# Side-chain changes in a minibinder against a DUF3168 domain-containing protein

The target is a DUF3168 domain-containing protein from Prolixibacteraceae.

Target sequence: MKTTDFAIDEIYRLISGSAIETPVYKLTKPSKKKDAEYIVLNTLPISAGVLQKCYVNVNYHVKDLSPGMADMVTLQEGTNALMALLEDVPAIGIIIDFEMQEYHRESQLEEHYSNIRLSVKIINT

Starting binder sequence: GVTDKMFDHLVEAYFQLKREYGGSQSPEKLENEFRQVVRMYLKEKGLEATPEVYAELERRINQ

Structure prediction before any mutation:
Amino acid sequence: MKTTDFAIDEIYRLISGSAIETPVYKLTKPSKKKDAEYIVLNTLPISAGVLQKCYVNVNYHVKDLSPGMADMVTLQEGTNALMALLEDVPAIGIIIDFEMQEYHRESQLEEHYSNIRLSVKIINT
Amino acid sequence: GVTDKMFDHLVEAYFQLKREYGGSQSPEKLENEFRQVVRMYLKEKGLEATPEVYAELERRINQ
């Protein structure tokens, strides 16, 4: 039986080991970091059993160009790069599928982010 | 070869997948995903998912 940490760690390893240089954080971004763009990974609850399922959110944040104005070029380019990376992953013991993608405004941070939600299935042998 | 314990695990995985999808997914999508699960499970055991393995799984699932 695996915990949500296993699912997060697998996605973290895939992104961090890639050509994508955007900083990646598990669960929360440290408050002292002032990145113009960054990725935060979090999850929904993990199921139990021989086949476990966990939704993993890949949240790609980009600073607004001006108040309320999303930097959509940067968001689209980074989103496409992440989806291309995560679509063609040779994974052993896990299955990764796209569930959905959408954009959100985070007005308190003056950012917009792309939520790429993955369905991660874990096969316990 | 594929043991009874391995078959029991794979049958359990099938019903977990079926339960998760309810009635909303096509039978083809469930079947394709289950076949992927079978291949990955057996590959970690150094085994192949042969037509005979799939036939035995179908027999056990329909009991």

All structures and outcomes here come from computed predictions, and no affinity was measured.

## 1. Glu20Asp and Glu44Tyr

With Glu20Asp in binder helix 1 and Glu44Tyr in helix 2, the variant was predicted to bind more weakly than its parent, the starting design. Glu20 had formed a salt bridge with target Lys53, while Glu44 had hydrogen-bonded to target Thr125 and the Gly93 backbone. The variant could not be placed reliably on the target, and the effects of the shorter acid and the bulky ring could not be separated.

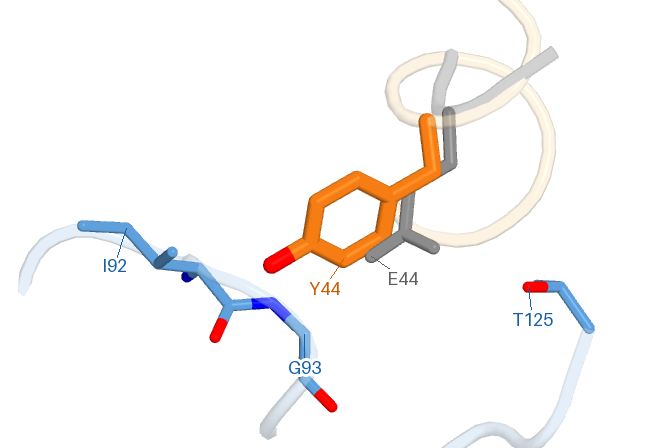
Glu44Tyr beside target Ile92, Gly93 and Thr125, with the old side chain gray, the new one orange and target residues blue. Each close-up shows one of several predicted models, with close polar atoms joined by dashes; the text counts only contacts that most of the models share.

## 2. Glu20Asp and Gln36Arg

Pairing Glu20Asp with Gln36Arg left predicted binding about the same, and the parent stayed. Asp20 lost the salt bridge to target Lys53. On helix 2, Arg36 kept glutamine's contact with target Ile95 and added a salt bridge to Asp97. A gain may have offset a loss, though neither change was tested alone.

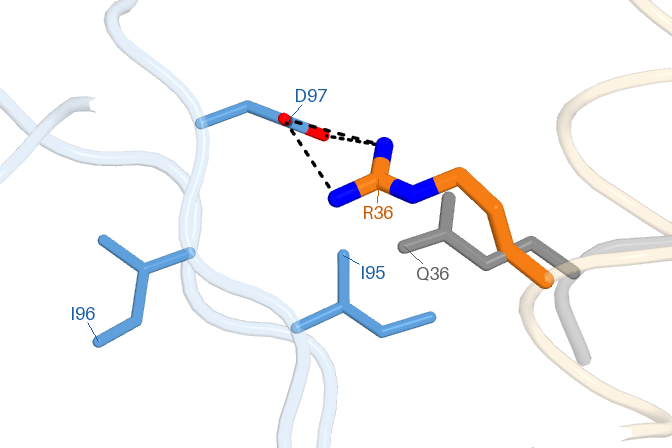
Gln36Arg with target Ile95, Ile96 and Asp97.

## 3. Tyr21Asp

Tyr21Asp, in helix 1, made little difference to predicted binding and was not kept. The tyrosine had only grazed target Lys121, and aspartate found no lasting partner. Elsewhere, binder His9 gained a hydrogen bond to the target backbone, while binder Gln16 and Lys45 lost contacts. Position 21 appeared peripheral.

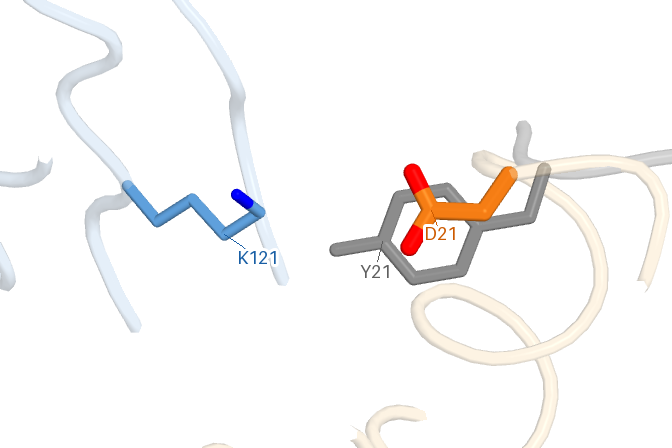
Tyr21Asp near target Lys121.

## 4. Gln16Met

The Gln16Met variant was expected to bind about as well as the parent, which was retained. From helix 1, Gln16 had hydrogen-bonded to the backbone of target Ala48, Val50 and Leu51. Methionine could not make those bonds but still lay against target Gly49 and Leu51. Nonpolar contact from a similarly sized side chain may have compensated.

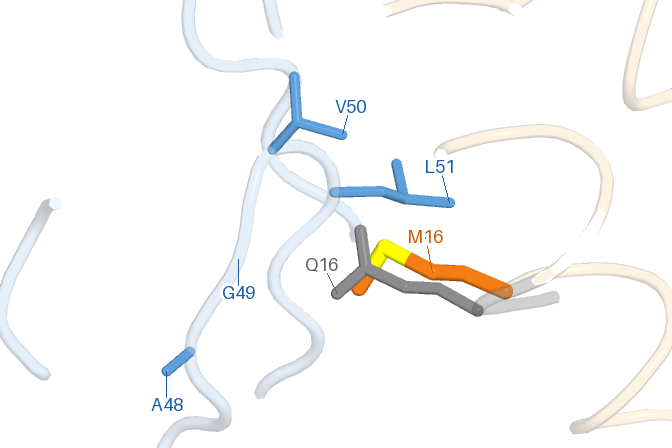
Gln16Met beside target Ala48, Gly49, Val50 and Leu51.

## 5. Glu20Lys

Glu20Lys was expected to give a weaker binder and was set aside. Its binding geometry was uncertain, but the reversal replaced the acidic partner of target Lys53 with another positive charge. Repulsion was a plausible cause, particularly with target Lys121 nearby.

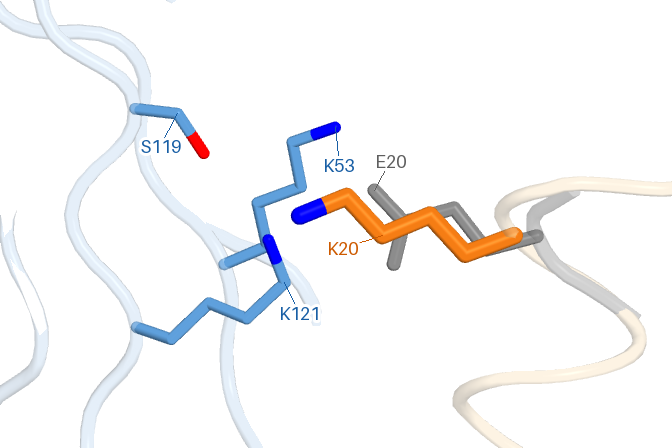
Glu20Lys laid onto the parent's pose, with target Lys53, Ser119 and Lys121.

## 6. His9Asp

The variant carrying His9Asp was predicted to bind more tightly and became the parent. Both side chains rested against Val50 in a target loop, but with aspartate present, binder Glu12 gained a hydrogen bond to the Val50 backbone. The smaller residue may have let this part of helix 1 settle against the loop.

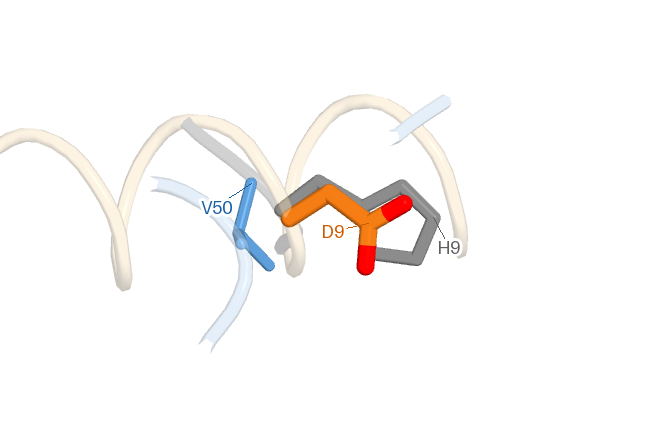
His9Asp next to target Val50.

## 7. Glu33Lys

After Glu33Lys in helix 2, the design was predicted to bind more weakly, so the His9Asp parent stayed. Glu33 had formed a salt bridge with target Lys121 while sitting near the like-charged Asp97. Lysine paired with Asp97 instead and touched target Ile95, and binder Tyr21 gained a hydrogen bond to Asp97. However, binder Glu12 and Gln16 lost hydrogen bonds to the target's Ala48–Val50 loop, which may have outweighed those gains.

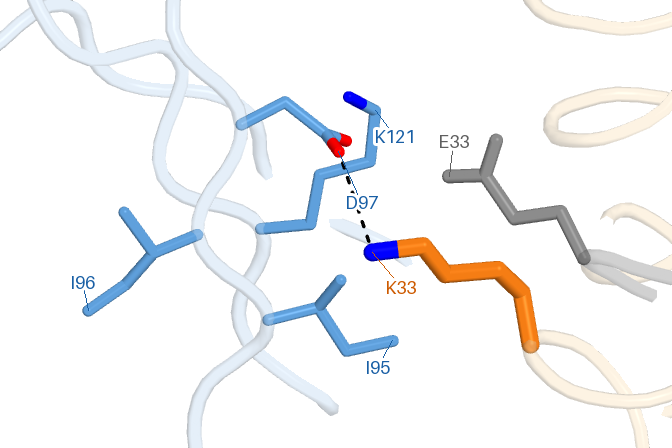
Glu33Lys among target Ile95, Ile96, Asp97 and Lys121.

## 8. Met40Ile

Met40Ile was expected to make a stronger binder and was carried forward. From helix 2, methionine had contacted target Gly93, Ile94, Ile95 and Ile123. Isoleucine covered much the same patch, exchanging Ile94 for Ala91. Its compact, less flexible shape may have fitted these hydrophobic strand residues better.

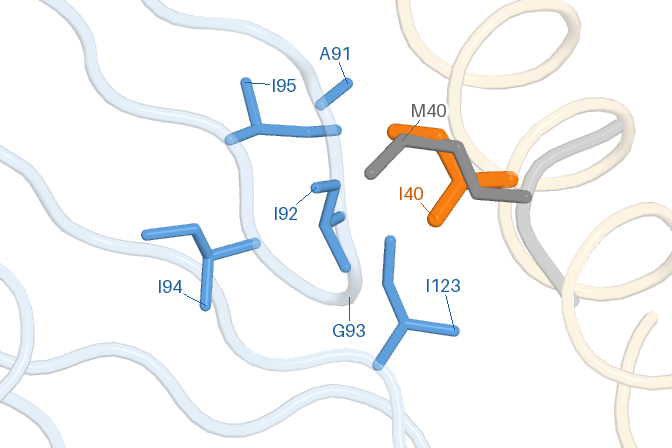
Met40Ile with target Ala91, Gly93, Ile94, Ile95 and Ile123.

## 9. Asp4Glu

Predicted binding was essentially unchanged by Asp4Glu, which was not adopted. Neither acid, early in helix 1, made a persistent target contact. Binder Val37 picked up a contact with target Leu51, without evident benefit.

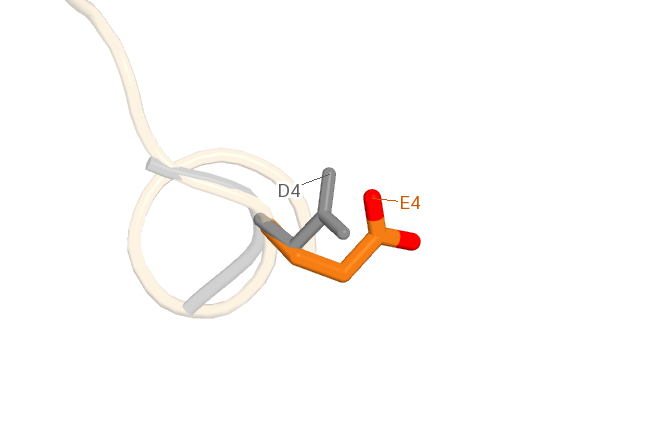
Asp4Glu, with no target residue close enough to be drawn.

## 10. Val37Tyr

With Val37Tyr, the design was expected to be a much weaker binder, and the parent stood. Valine in helix 2 had sat against target Ile123, whereas the variant had no dependable modelled position. The large ring probably did not fit a space suited to a small hydrophobic residue.

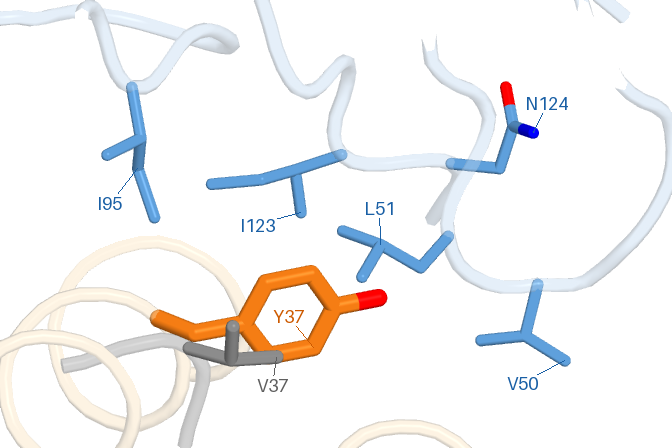
Val37Tyr with target Val50, Leu51, Ile95, Ile123 and Asn124.

## 11. Glu44Asn

The Glu44Asn variant was predicted to bind more weakly and was dropped. In this parent, Glu44 lay against target Thr125 without its earlier hydrogen bonds. Asparagine only brushed Thr125 and Gly93, suggesting that it was too short to cover these loop residues.

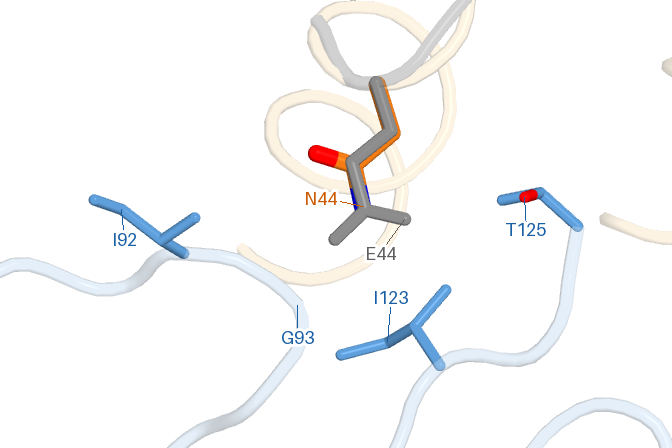
Glu44Asn near target Ile92, Gly93, Ile123 and Thr125.

## 12. Gln16Arg

Gln16Arg was predicted to bind far more weakly, leaving the parent in place. Glutamine had touched target Leu51 and hydrogen-bonded to the backbone there and in the preceding loop. No trustworthy arrangement emerged for arginine. Because methionine had been tolerated, extra length or charge seemed a likelier cause than lost hydrogen bonds alone.

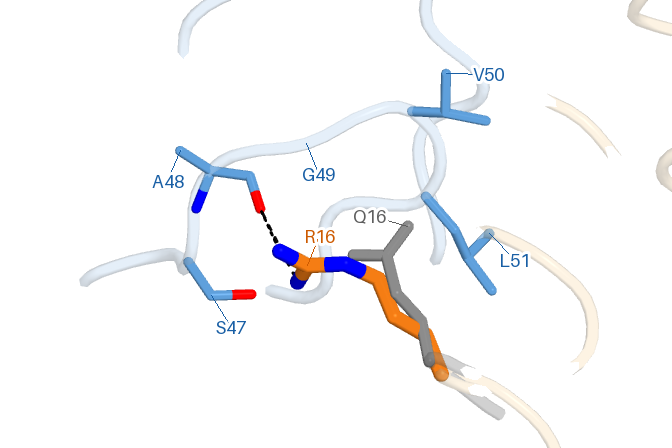
Gln16Arg along target Ser47 through Leu51.

## 13. Leu17Trp

Introducing Leu17Trp in helix 1 gave what was expected to be a much weaker binder, and it was discarded. Leucine had nestled against target Leu51 and Lys121, but tryptophan kept only a faint contact with Leu51. Although binder Tyr21 now reached Lys121, Glu20 lost its salt bridge to that residue, Glu33 lost contact with it, and Val37 left target Ile123. The large indole may have wedged the surfaces apart.

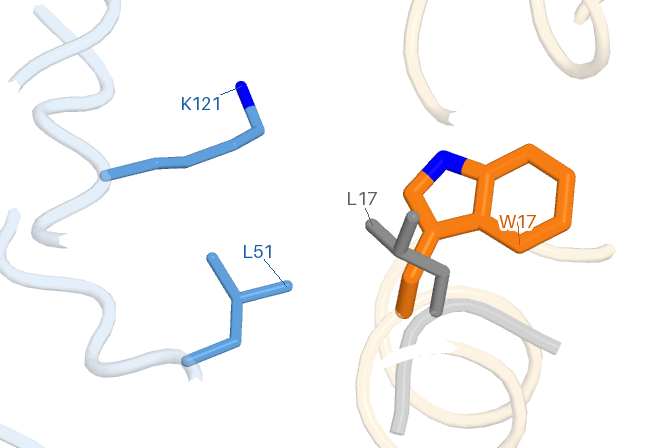
Leu17Trp with target Leu51 and Lys121.

## 14. Gln16Glu and Ile40Glu

Together, Gln16Glu and Ile40Glu were predicted to make the design bind far more weakly, and neither was kept. Glu16 lacked the amide that had donated hydrogen bonds to the target backbone, and it scarcely reached target Leu51. Glu40 hydrogen-bonded to the target Gly93 backbone and still touched Ile123, but gave up Ala91 and Ile95. Either charge could have been costly against these uncharged surfaces.

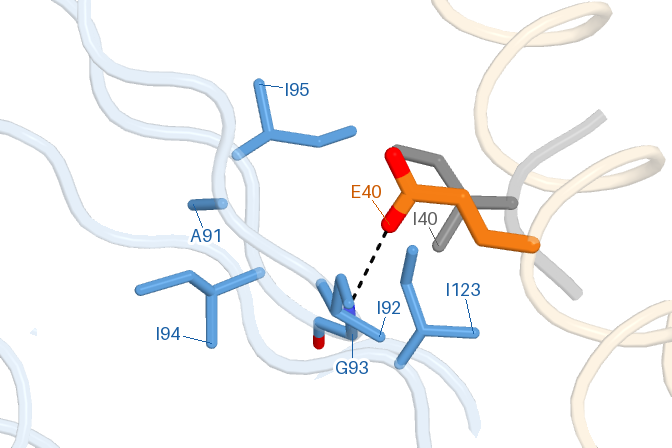
Ile40Glu with target Ala91, Gly93, Ile95 and Ile123.

## 15. Glu44Met

The design with Glu44Met was expected to be a stronger binder and became the new parent. Where glutamate had contacted only target Thr125, methionine also reached Gly93 and Ile123. A long, flexible, nonpolar side chain apparently extended the hydrophobic contact beside binder Ile40, consistent with the poorer prediction for the short, polar asparagine.

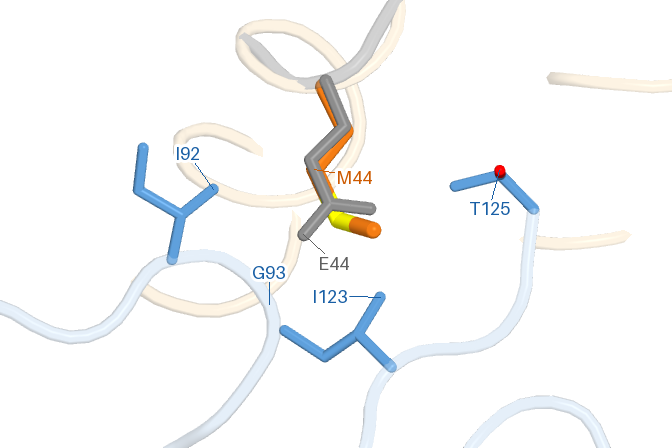
Glu44Met beside target Ile92, Gly93, Ile123 and Thr125.

## 16. Glu33Lys and Lys45Leu

Combining Glu33Lys and Lys45Leu in helix 2 gave a variant predicted to bind more tightly, and both were carried forward. Glu33 had by now only a marginal contact with target Lys121, and lysine formed a salt bridge with target Asp97. Leu45 kept the contact with target Thr125 while removing a charge. Glu33Lys alone had been unfavorable in an earlier parent, so the gain could have come from Leu45, the altered surroundings of position 33, or both.

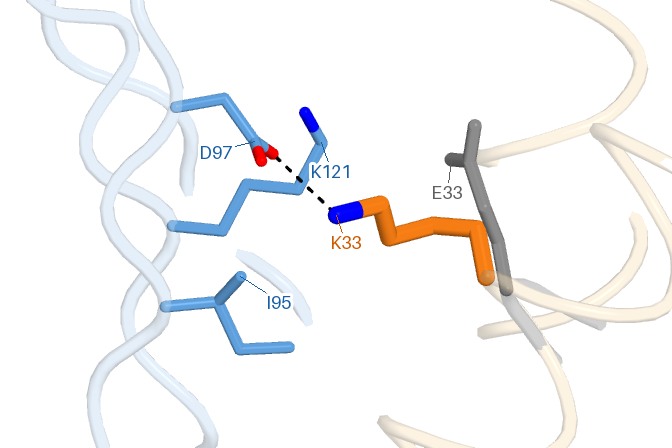
Glu33Lys with target Ile95, Asp97 and Lys121.

## 17. Asp9Glu

Asp9Glu was expected to yield a weaker binder, so aspartate stayed. Glutamate still touched target Val50, but binder Glu12 lost its hydrogen bond to that residue's backbone. The bond had also been absent with histidine, suggesting that a short side chain mattered more than negative charge alone.

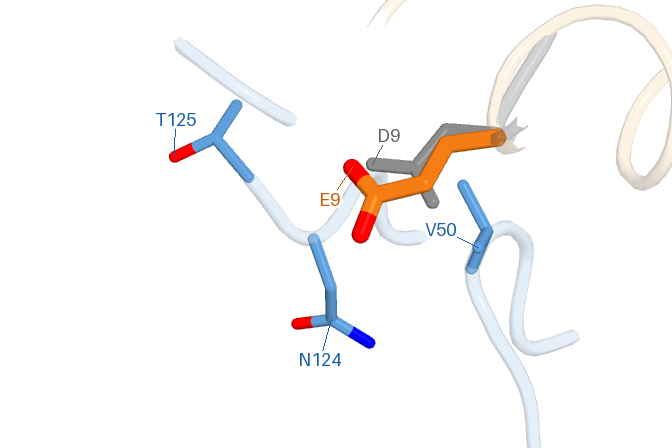
Asp9Glu near target Val50, Asn124 and Thr125.

## 18. Ile40Tyr

The Ile40Tyr variant was predicted to bind much more weakly and was not kept. Tyrosine retained contact with target Ile123 but left Ile95 for Ile92 and Gly93. Binder Ala13, Glu20 and Tyr21 gained contacts, while Glu12 and Gln16 lost hydrogen bonds to the target loop and Lys33 lost its salt bridge with target Asp97. Changes across both helices suggested that the ring had shifted the whole binder.

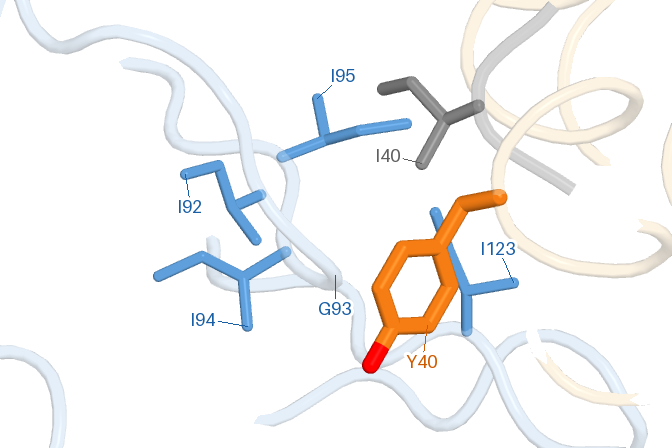
Ile40Tyr with target Ile92, Gly93, Ile94, Ile95 and Ile123.

## The final design

The best design was variant 16, carrying His9Asp, Glu33Lys, Met40Ile, Glu44Met and Lys45Leu. It was predicted to bind far more tightly than the starting design, with a confidently modelled interface.

Final binder sequence: GVTDKMFDDLVEAYFQLKREYGGSQSPEKLENKFRQVVRIYLKMLGLEATPEVYAELERRINQ

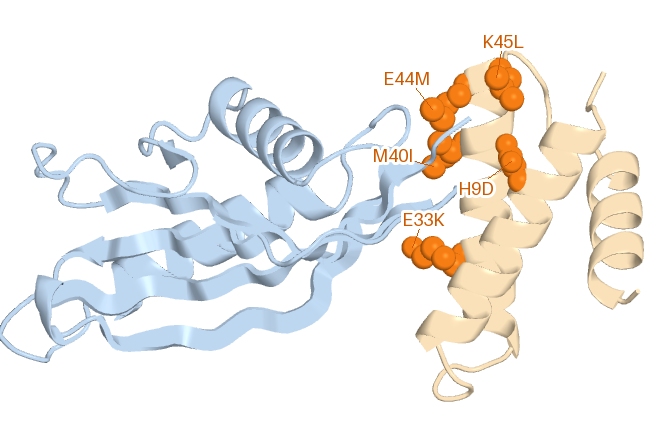
The final complex, with the target pale blue, the binder pale orange and side chains that differ from the start shown as orange spheres.

## What the predictions favor for this target

The predictions favor modestly sized hydrophobic side chains over the target's strands: binder Leu17 against Leu51 and Lys121, Val37 against Leu51 and Ile123, and Ile40 against Ile95 and Ile123. Flexible, nonpolar Met44 extends this surface to target Gly93 and Thr125. Binder Gln36, Tyr41 and Leu45 also lie along it, though none was tested in isolation.

At the target's Ala48–Val50 loop, they favor a short Asp9, with Glu12 and Gln16 hydrogen-bonding to the target backbone, although methionine was tolerated at 16. Binder Glu20 suits target Lys53 and Lys121. Binder Lys33 can pair with target Asp97, but was favored only alongside Leu45 in a later parent.

The predictions argue against large aromatics at binder positions 17, 37 and 40, arginine at 16, lysine at 20, glutamate at 9, asparagine at 44, and acids at 16 and 40 together.